Client: The target is a BFN domain-containing protein from Lactobacillaceae: MKQVAGTILSIDDGTPSFLVTVDQATGKYGFFNTTVSEDKTALASVLDELHNDLAIDLESLRLSELTTCELDAENISLFVFDHVQVDASLESKASAHGLAFVQGNKLHELFHDVKFDAAPVFD

The starting nanobody is: QWQLVESGGGLVQAGGSLRLSCTASGFLSDDDEVGWYRQTAGNEREWVAFIIGSGRTKYADSVKGRFTISRDNAKNTVYLQMNSLKPEDTAVYYCAAYSYRSGSESWGQGTPVTVSS

Computed backbone of the complex, before any changes:
């Protein structure tokens, strides 16, 4: 089964934060991922998951970057969206699904799994 | 909702080139995400090349340096220039477009490409 990963970049007062999974046993961060169904594109699969789980208004999202990350020794696509304002309602919904917005400076270990084509900016 | 029509597929020798076209029946906004995918028999579709809304392009590792995606907004057409073709590139090629406004995607019917050794 083909997997695809996603995240959302939000900038608050110049500080970038990313939507990540939080492993409750270890505290380790990851990108959310879903299975690409044979009747959907990878992009549509990621966006449907974001909408279904977080009730995010898809019209407000924009794809900011498309790159690659490693999951279980396989390279999969990583879709990075932006144009989302994080508020308490969104944070509560994210937490209910094991997700959190975490500042990028706390994600160095996670970003080692990301394969940048050229110095993309996740400031 | 667009109707997308692919063209330009066919039979080509290894090392050769083809240019695929995808023409939309309606207006493609700069915000719409457009990509090319391919599928071999018995396998899932894989993305090949993608235009992000601003026109920046992304490619699967297997085609980087050989394929180029481009867009002509005046013609509502997206192109895939395929150079240095290999037998492994043999597939049915589909274009797809995603609209954030509608929350949905549209597919073309597919155009077969066969690369002979």
């Amino acid at each position: 089964m083909k997997q695809v990963a996603g995240t959302i970049l939000s900038i608050d007062d110049g500080t970038p934060s990313f939507l990540v999974t939080v492993d409750q046993a270890t505290g380790k961060y990851g990108f959310f991922n879903t299975t690409v169904s044979e009747d959907k594109t990878a992009l549509a699969s990621v966006l449907d998951e974001l909408h279904n789980d977080l009730a995010i208004d898809l019209e407000s999202l924009r794809l900011s970057e498309l790159t690659t990350c490693e999951l279980d020794a396989e390279n999969i696509s990583l879709f990075v969206f932006d144009h989302v304002q994080v508020d308490a309602s969104l944070e509560s919904k994210a937490s209910a699904h094991g997700l959190a917005f975490v500042q990028g400076n706390k994600l160095h270990e996670l970003f080692h799994d990301v394969k940048f084509d050229a110095a993309p900016v996740f400031d | 909702q667009w109707q997308l029509v692919e063209s330009g597929g066919g039979l080509v020798q290894a090392g050769g080139s083809l240019r695929l076209s995808c023409t939309a029946s309606g207006f493609l906004s700069d915000d719409d995400e457009v990509g090319w995918y391919r599928q071999t028999a018995g396998n899932e579709r894989e993305w090949v090349a993608f235009i992000i809304g601003s026109g920046r392009t992304k490619y699967a590792d297997s085609v980087k340096g050989r394929f180029t995606i481009s867009r002509d907004n005046a013609k509502n057409t997206v192109y895939l220039q395929m150079n240095s073709l290999k037998p492994e590139d043999t597939a049915v090629y589909y274009c797809a477009a995603y609209s954030y406004r509608s929350g949905s995607e549209s597919w073309g019917q597919g155009t077969p490409v066969t690369v002979s050794s």

Consultant: All the structures and binding outcomes here are computed predictions, not measurements.

Client: Numbering each chain sequentially, what does the binder's Arg101 to Lys do in the first round?

Consultant: It scores about level with the parent sequence, meaning the best design so far, and is not kept. Both side chains are positive, and from this CDR3 position each only grazes the target's Glu59.

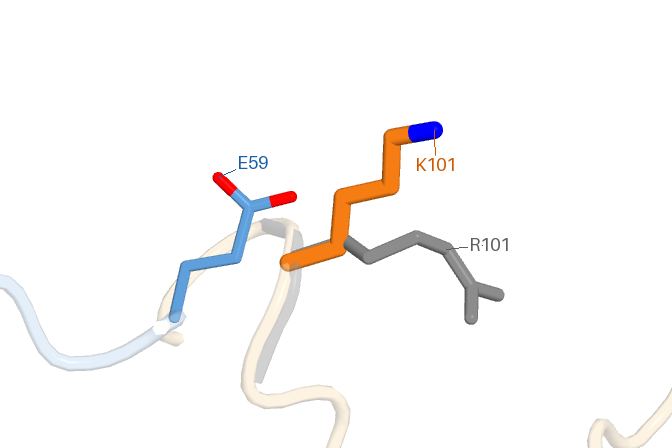
Arg101 to Lys beside target Glu59, with the old side chain gray, the new one orange and the target blue. The close-ups each come from a single predicted structure, whose polar contacts are dashed; some don't hold up in repeat predictions, and the text doesn't count them.

Client: What about Glu105 to Ser, also in CDR3?

Consultant: It is predicted to bind far more weakly. Glu105 hydrogen-bonds to the backbone and side chain of target Thr41 and rests against Thr41 and Ala44. With serine, the binder has no reliable placement. Serine may be too short to make those bonds from here, or the missing charge may matter.

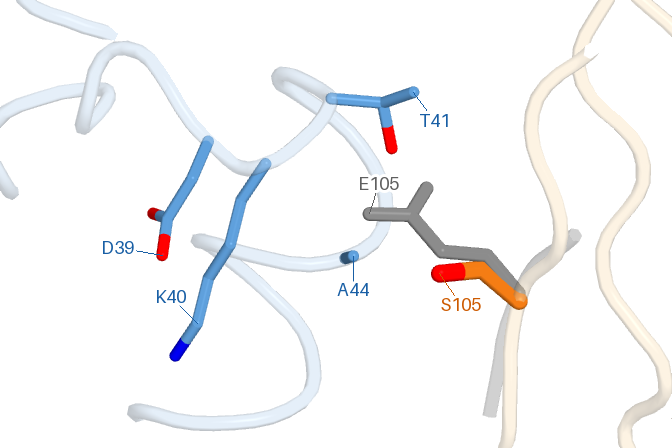
Glu105 to Ser, overlaid on the parent's pose, near target Asp39, Lys40, Thr41 and Ala44.

Client: And Tyr100 to Arg in the same loop?

Consultant: The modelled interaction gets weaker. Tyr100 lies against target Leu47, Leu58, Leu61 and Arg62 and hydrogen-bonds to the backbone of Leu63. Arginine's contacts are uncertain, but a positive charge probably sits poorly among leucines and beside another arginine.

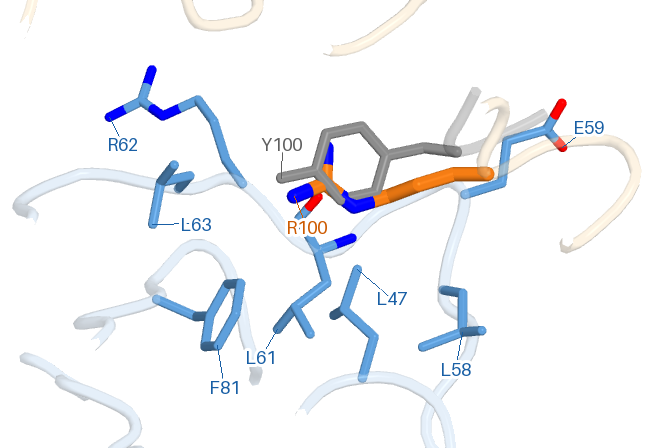
Tyr100 to Arg among target Leu47, Leu58, Leu61, Arg62 and Leu63.

Client: How does Tyr98 to Trp fare?

Consultant: It scores far below the parent sequence. This CDR3 tyrosine fits against Leu43, Ala44 and Leu47 on a target helix, and the variant finds no convincing fit. Tryptophan is also aromatic, so the trouble may be its greater bulk.

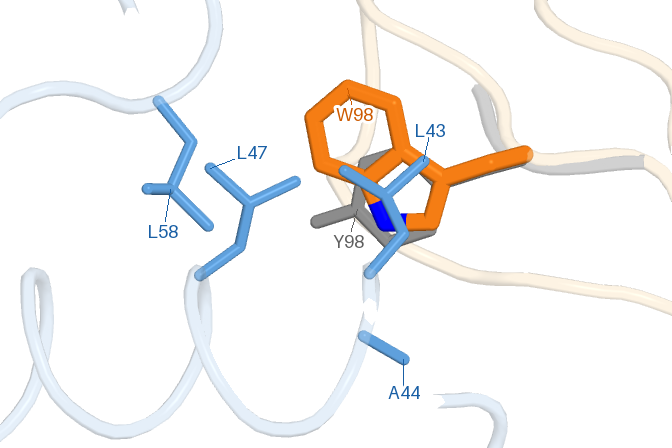
Tyr98 to Trp, overlaid on the parent's pose, facing target Leu43, Ala44, Leu47 and Leu58.

Client: The next round combines Arg56 to Asn, Tyr100 to Asn, Arg101 to Thr and Glu105 to Leu.

Consultant: Predicted binding is much weaker. In CDR2, Arg56 forms a salt bridge with target Glu65 and a hydrogen bond to the backbone of Ser64. Its charge goes, along with the binder's Tyr100 ring and Glu105 carboxylate. No clear complex emerges, and no single mutation can be blamed.

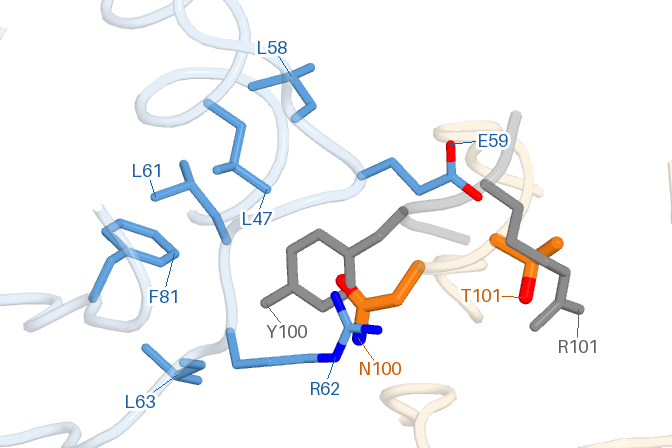
Tyr100 to Asn and Arg101 to Thr, overlaid on the parent's pose, near target Leu47, Leu58, Glu59 and Arg62.

Client: What of Glu33 to Leu, Tyr98 to Glu, Ser104 to Thr and Glu105 to Ser?

Consultant: That set scores far below the parent sequence, with no dependable pose. Glu33 in CDR1 normally touches target Leu43 and Leu63, while the binder's Ser104 has no steady partner. Serine at 105 is already damaging alone, and a charge at 98, facing a nonpolar patch, may add to the cost.

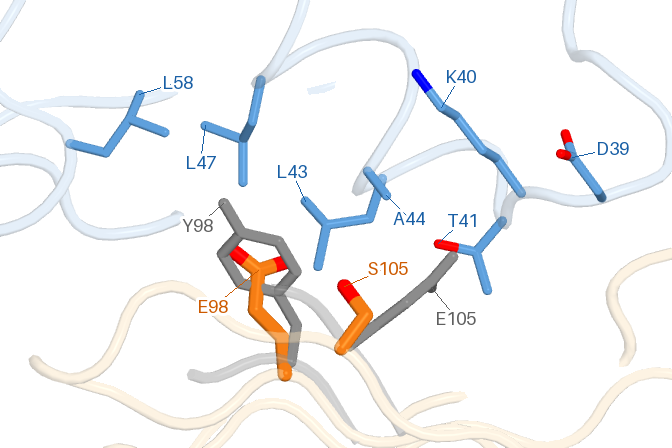
Tyr98 to Glu and Glu105 to Ser, overlaid on the parent's pose, by target Thr41, Leu43, Ala44 and Leu47.

Client: What happens with Lys58 to Phe in CDR2?

Consultant: Predicted binding is essentially unchanged, so the parent sequence stays. Lys58 makes salt bridges with target Glu65 and Asp117 and leans on Leu66. Phenylalanine lies against Glu65 and Leu66, and binder Glu33 loses touch with target Leu63. The ring's packing may roughly offset the lost charge pairs.

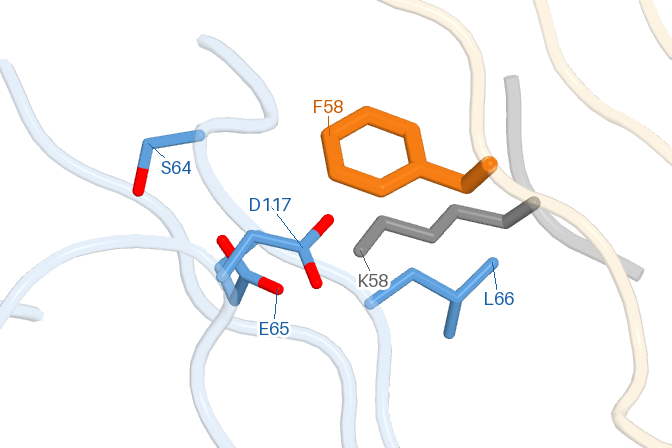
Lys58 to Phe beside target Ser64, Glu65, Leu66 and Asp117.

Client: And Lys58 to Asn with Tyr98 to Ser, Gly103 to Ser and Glu105 to Ser?

Consultant: This variant is predicted to bind more weakly, and its pose shifts. Asn58 gives up the salt bridges, keeps target Leu66 and hydrogen-bonds to the backbone of Thr67. Ser98 leaves the helix to bond with target Thr41, whose backbone Ser105 also reaches. Binder position 103 only brushes the target before and after. New contacts elsewhere apparently fail to make up for lost ones, such as binder Phe50 against target Leu43.

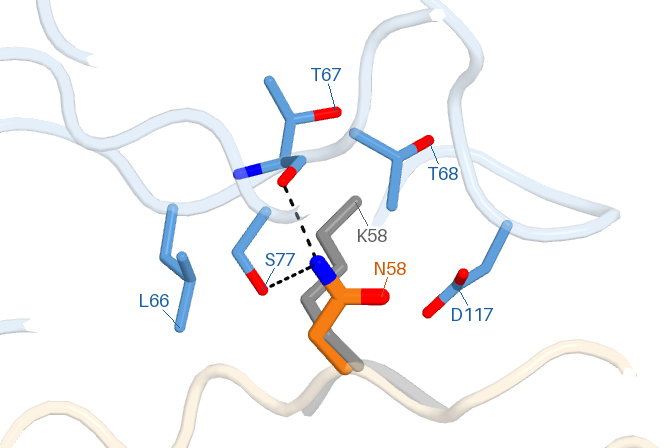
Lys58 to Asn, with the old binder overlaid on the new pose, near target Leu66, Thr67 and Asp117.

Client: What does Tyr100 to Ser do alone?

Consultant: The modelled interaction gets far weaker, and the binder's position becomes uncertain. Serine keeps a hydroxyl but has no ring to cover target Leu47, Leu58 and Leu61, which suggests that tyrosine's size and packing matter.

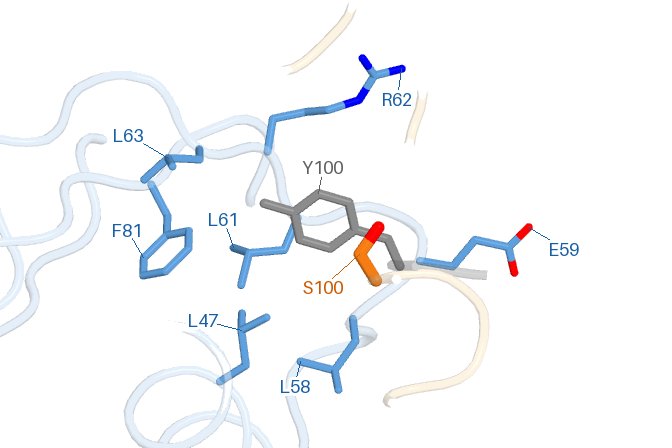
Tyr100 to Ser among target Leu47, Leu58, Leu61, Arg62 and Leu63.

Client: Next come Phe50 to Val, Arg56 to Tyr, Lys58 to Met and Tyr100 to Leu.

Consultant: Together they score far below the parent sequence. Phe50 in CDR2 nestles against target Leu43, Leu63 and Leu66. The mutations shrink that side chain, remove the charges pairing with target Glu65 and take away the ring at 100. Without a trustworthy pose, these effects cannot be separated.

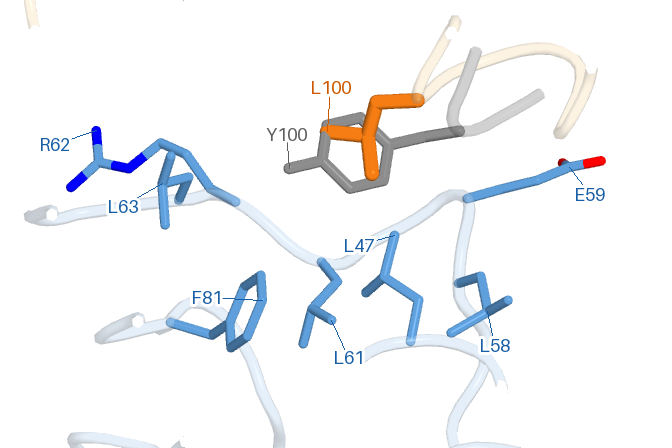
Tyr100 to Leu near target Leu47, Leu58, Leu61 and Leu63.

Client: How about Asp31 to Glu, Glu33 to Ser, Tyr100 to Asn and Glu105 to Thr?

Consultant: Binding is expected to be much weaker, and the new contacts are unresolved. Asp31 in CDR1 forms a salt bridge with target Arg62, which glutamate could in principle preserve. The smaller residues at 100 and 105 are likelier causes, given how serine fares at each.

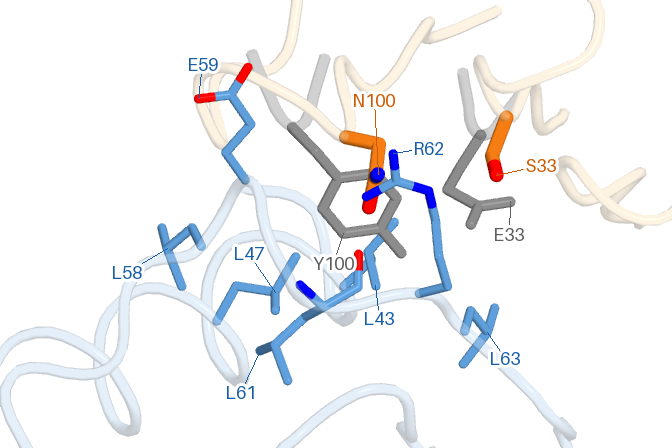
Tyr100 to Asn and Glu33 to Ser, overlaid on the parent's pose, by target Leu43, Leu47, Leu58 and Leu63.

Client: And Asp31 to Asn, Lys58 to Arg, Tyr98 to Arg and Tyr100 to Leu?

Consultant: The modelled interaction weakens sharply, leaving no settled arrangement. Both binder tyrosines that flank target Leu47 are replaced, one by a charged residue. That is a plausible cause, though this round isolates nothing.

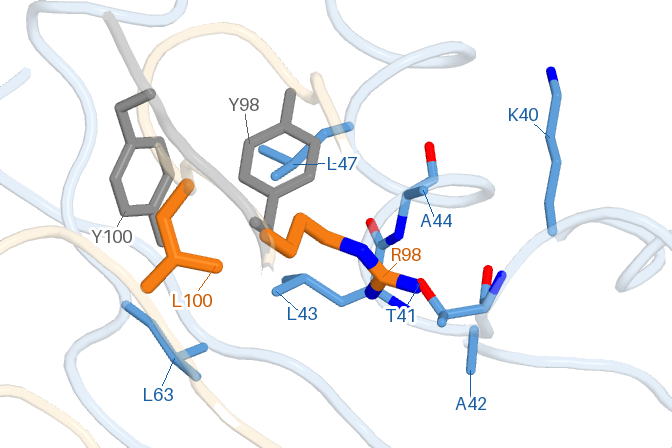
Tyr100 to Leu and Tyr98 to Arg, overlaid on the parent's pose, near target Thr41, Leu43, Ala44 and Leu47.

Client: What about Phe50 to Met?

Consultant: It is predicted to bind more tightly and becomes the parent sequence. Of phenylalanine's target partners, Leu43, Leu63 and Leu66, methionine keeps only Leu43. Target Asp117 gains a salt bridge with binder Arg56 and loses one with binder Lys64, and Tyr100 comes away from target Arg62. A flexible nonpolar chain may let the surfaces settle better, but the contacts do not clearly explain the gain.

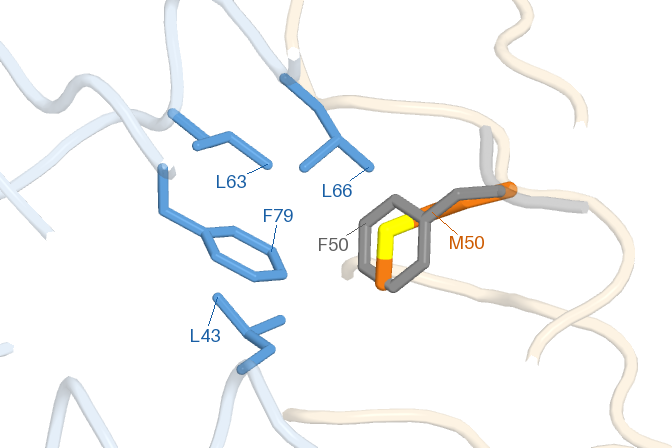
Phe50 to Met among target Leu43, Leu63, Leu66 and Phe79.

Client: With Met50 in place, what does Lys58 to Tyr do?

Consultant: It scores about the same and is not carried forward. Like phenylalanine, tyrosine trades lysine's salt bridges for ring contact with target Glu65 and Leu66. Binder Arg56 also loses its bridge to target Asp117.

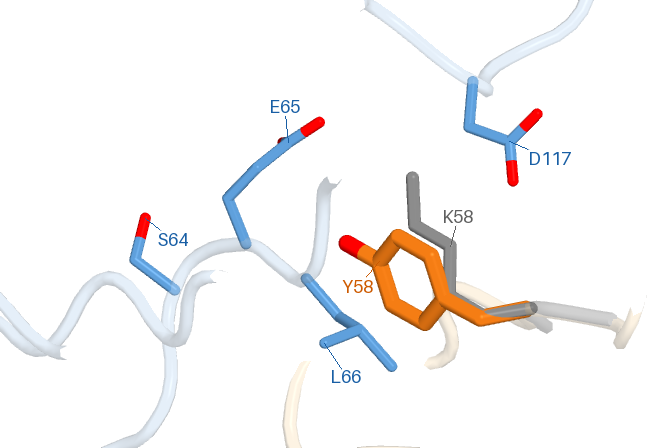
Lys58 to Tyr beside target Ser64, Glu65, Leu66 and Asp117.

Client: The next round has Glu33 to Leu, Lys58 to Leu, Tyr98 to Ser and Glu105 to Thr.

Consultant: It scores far below the parent sequence and cannot be placed with confidence. Leucine cannot make Lys58's bridges to target Glu65 and Asp117, but the ring substitutions suggest those are replaceable. Suspicion falls more on the other mutations, which face the target around Thr41 and Leu43.

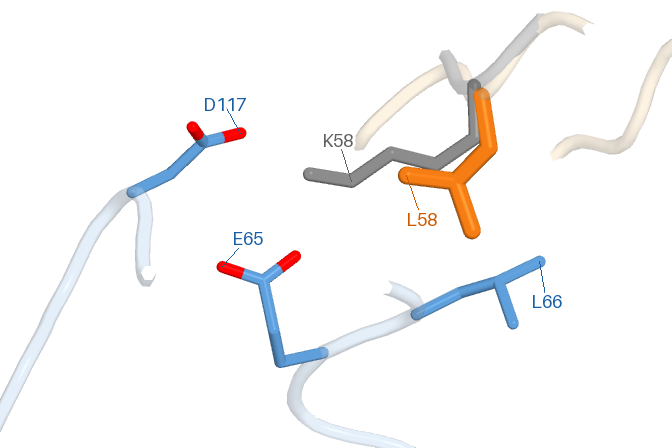
Lys58 to Leu, overlaid on the parent's pose, near target Glu65, Leu66 and Asp117.

Client: And Glu33 to Leu by itself?

Consultant: It is predicted to bind far more weakly. Glu33 sits against target Leu43 and Leu63, so leucine looks like a natural match, yet no reliable pose results. The contacts do not explain this; glutamate's charge or unbranched shape may be needed.

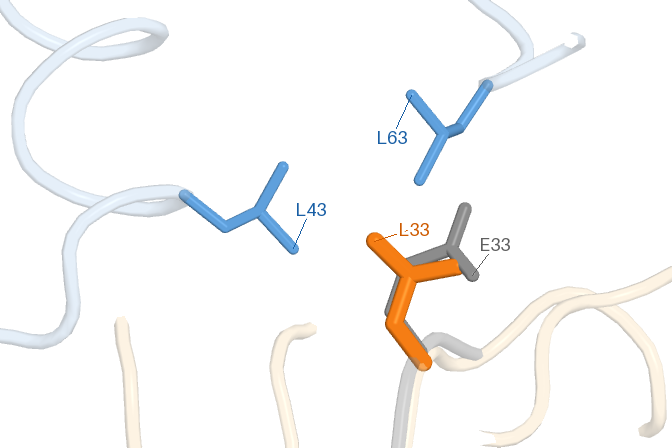
Glu33 to Leu, overlaid on the parent's pose, facing target Leu43 and Leu63.

Client: What of Gly53 to Leu, Arg56 to Leu, Tyr98 to Glu and Tyr100 to Thr?

Consultant: The modelled interaction gets weaker, and the binder docks differently. In CDR2, Gly53 only skims target Leu63, whereas Leu53 meets target Phe18, Phe111, Val114 and Phe116. Leu56 touches target Glu65 and Phe116 without salt bridges. Glu98 and Thr100 leave the leucine patch and hydrogen-bond to target Asn105 and His108, respectively. This new surface seems a poorer substitute.

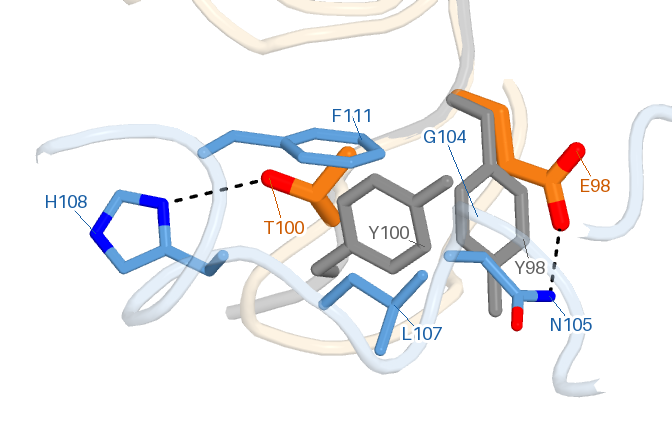
Tyr100 to Thr and Tyr98 to Glu, with the old binder overlaid on the new pose, near target Asn105, His108 and Phe111.

Client: How about Asp31 to Asn, Arg56 to Lys, Lys58 to Tyr and Glu105 to Asp?

Consultant: This scores above the parent sequence, and all four mutations are kept. Asn31 still touches target Arg62, without the salt bridge. Lys56 retains arginine's links to target Ser64 and Glu65, though neither it nor Tyr58 bridges to target Asp117. Tyr58 lies against target Glu65 and Leu66 and now hydrogen-bonds to Glu65. Asp105 preserves the bonds to target Thr41 with a shorter chain. Tyr58 alone makes little difference, so the gain presumably needs at least one of the others.

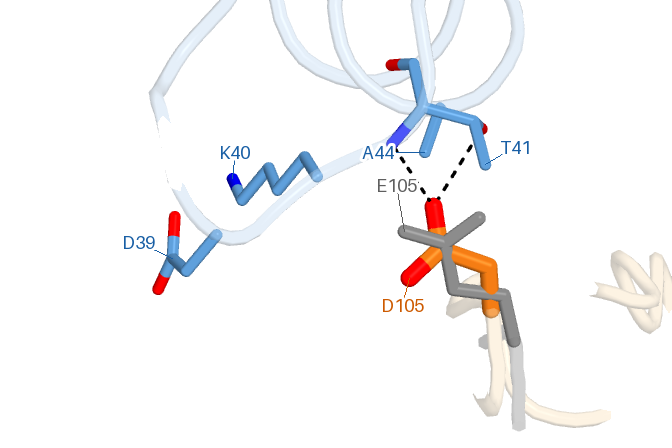
Glu105 to Asp beside target Asp39, Lys40, Thr41 and Ala44.

Client: From there, what does Asp105 to Tyr do?

Consultant: Predicted binding becomes far weaker, so aspartate stays. The compact carboxylate that bonds to target Thr41 gives way to a bulky neutral ring, and no clear pose remains. Since small serine also fares badly, the acidic group probably matters.

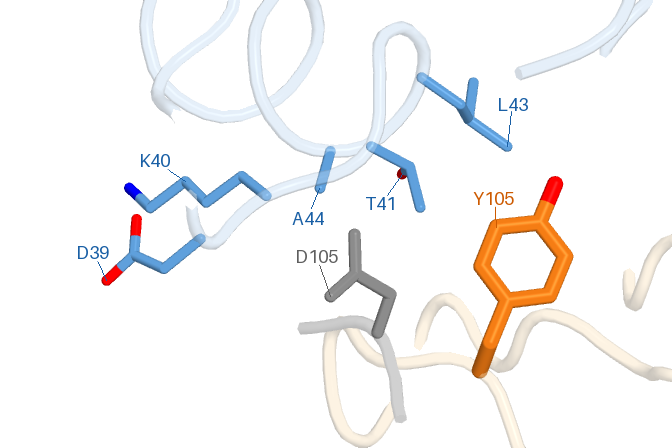
Asp105 to Tyr near target Lys40, Thr41, Leu43 and Ala44.

Client: Which design is best overall?

Consultant: The one carrying Asp31 to Asn, Phe50 to Met, Arg56 to Lys, Lys58 to Tyr and Glu105 to Asp. It is predicted to bind far more tightly than the start, with moderate confidence in its interface: QWQLVESGGGLVQAGGSLRLSCTASGFLSDNDEVGWYRQTAGNEREWVAMIIGSGKTYYADSVKGRFTISRDNAKNTVYLQMNSLKPEDTAVYYCAAYSYRSGSDSWGQGTPVTVSS

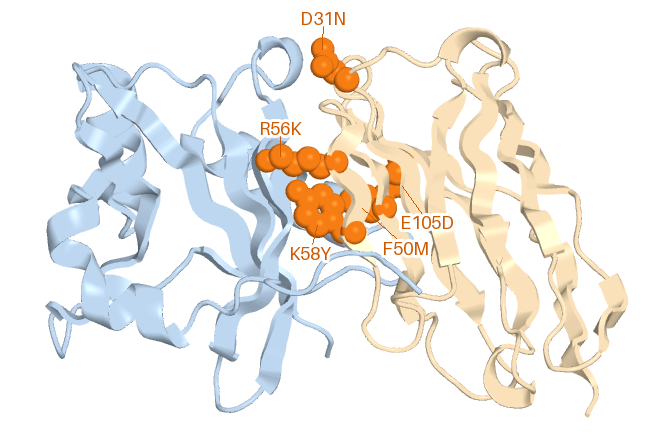
The final complex, with the target pale blue, the binder pale orange and the mutated side chains as orange spheres.

Client: So what does this target want from a binder?

Consultant: The predictions favor a CDR3 with Tyr98 against target Leu43, Ala44 and Leu47, Tyr100 against target Leu47 and Leu58, and an acidic residue at 105 hydrogen-bonding to target Thr41. In CDR1, they favor keeping Glu33 beside target Leu43 and Leu63.

In CDR2, they prefer methionine to phenylalanine at 50, although Met50 is not among the best design's steady contacts. That design keeps a positive residue at 56 for target Glu65, while binder position 58 accepts lysine or an aromatic ring. Salt bridges to target Arg62 and Asp117 appear dispensable.

The predictions argue against tryptophan at 98, serine or arginine at 100, serine or tyrosine at 105, and leucine at 33. Every combination that replaces Tyr98 or Tyr100 also scores lower, so they favor keeping both rings while varying the residues around them.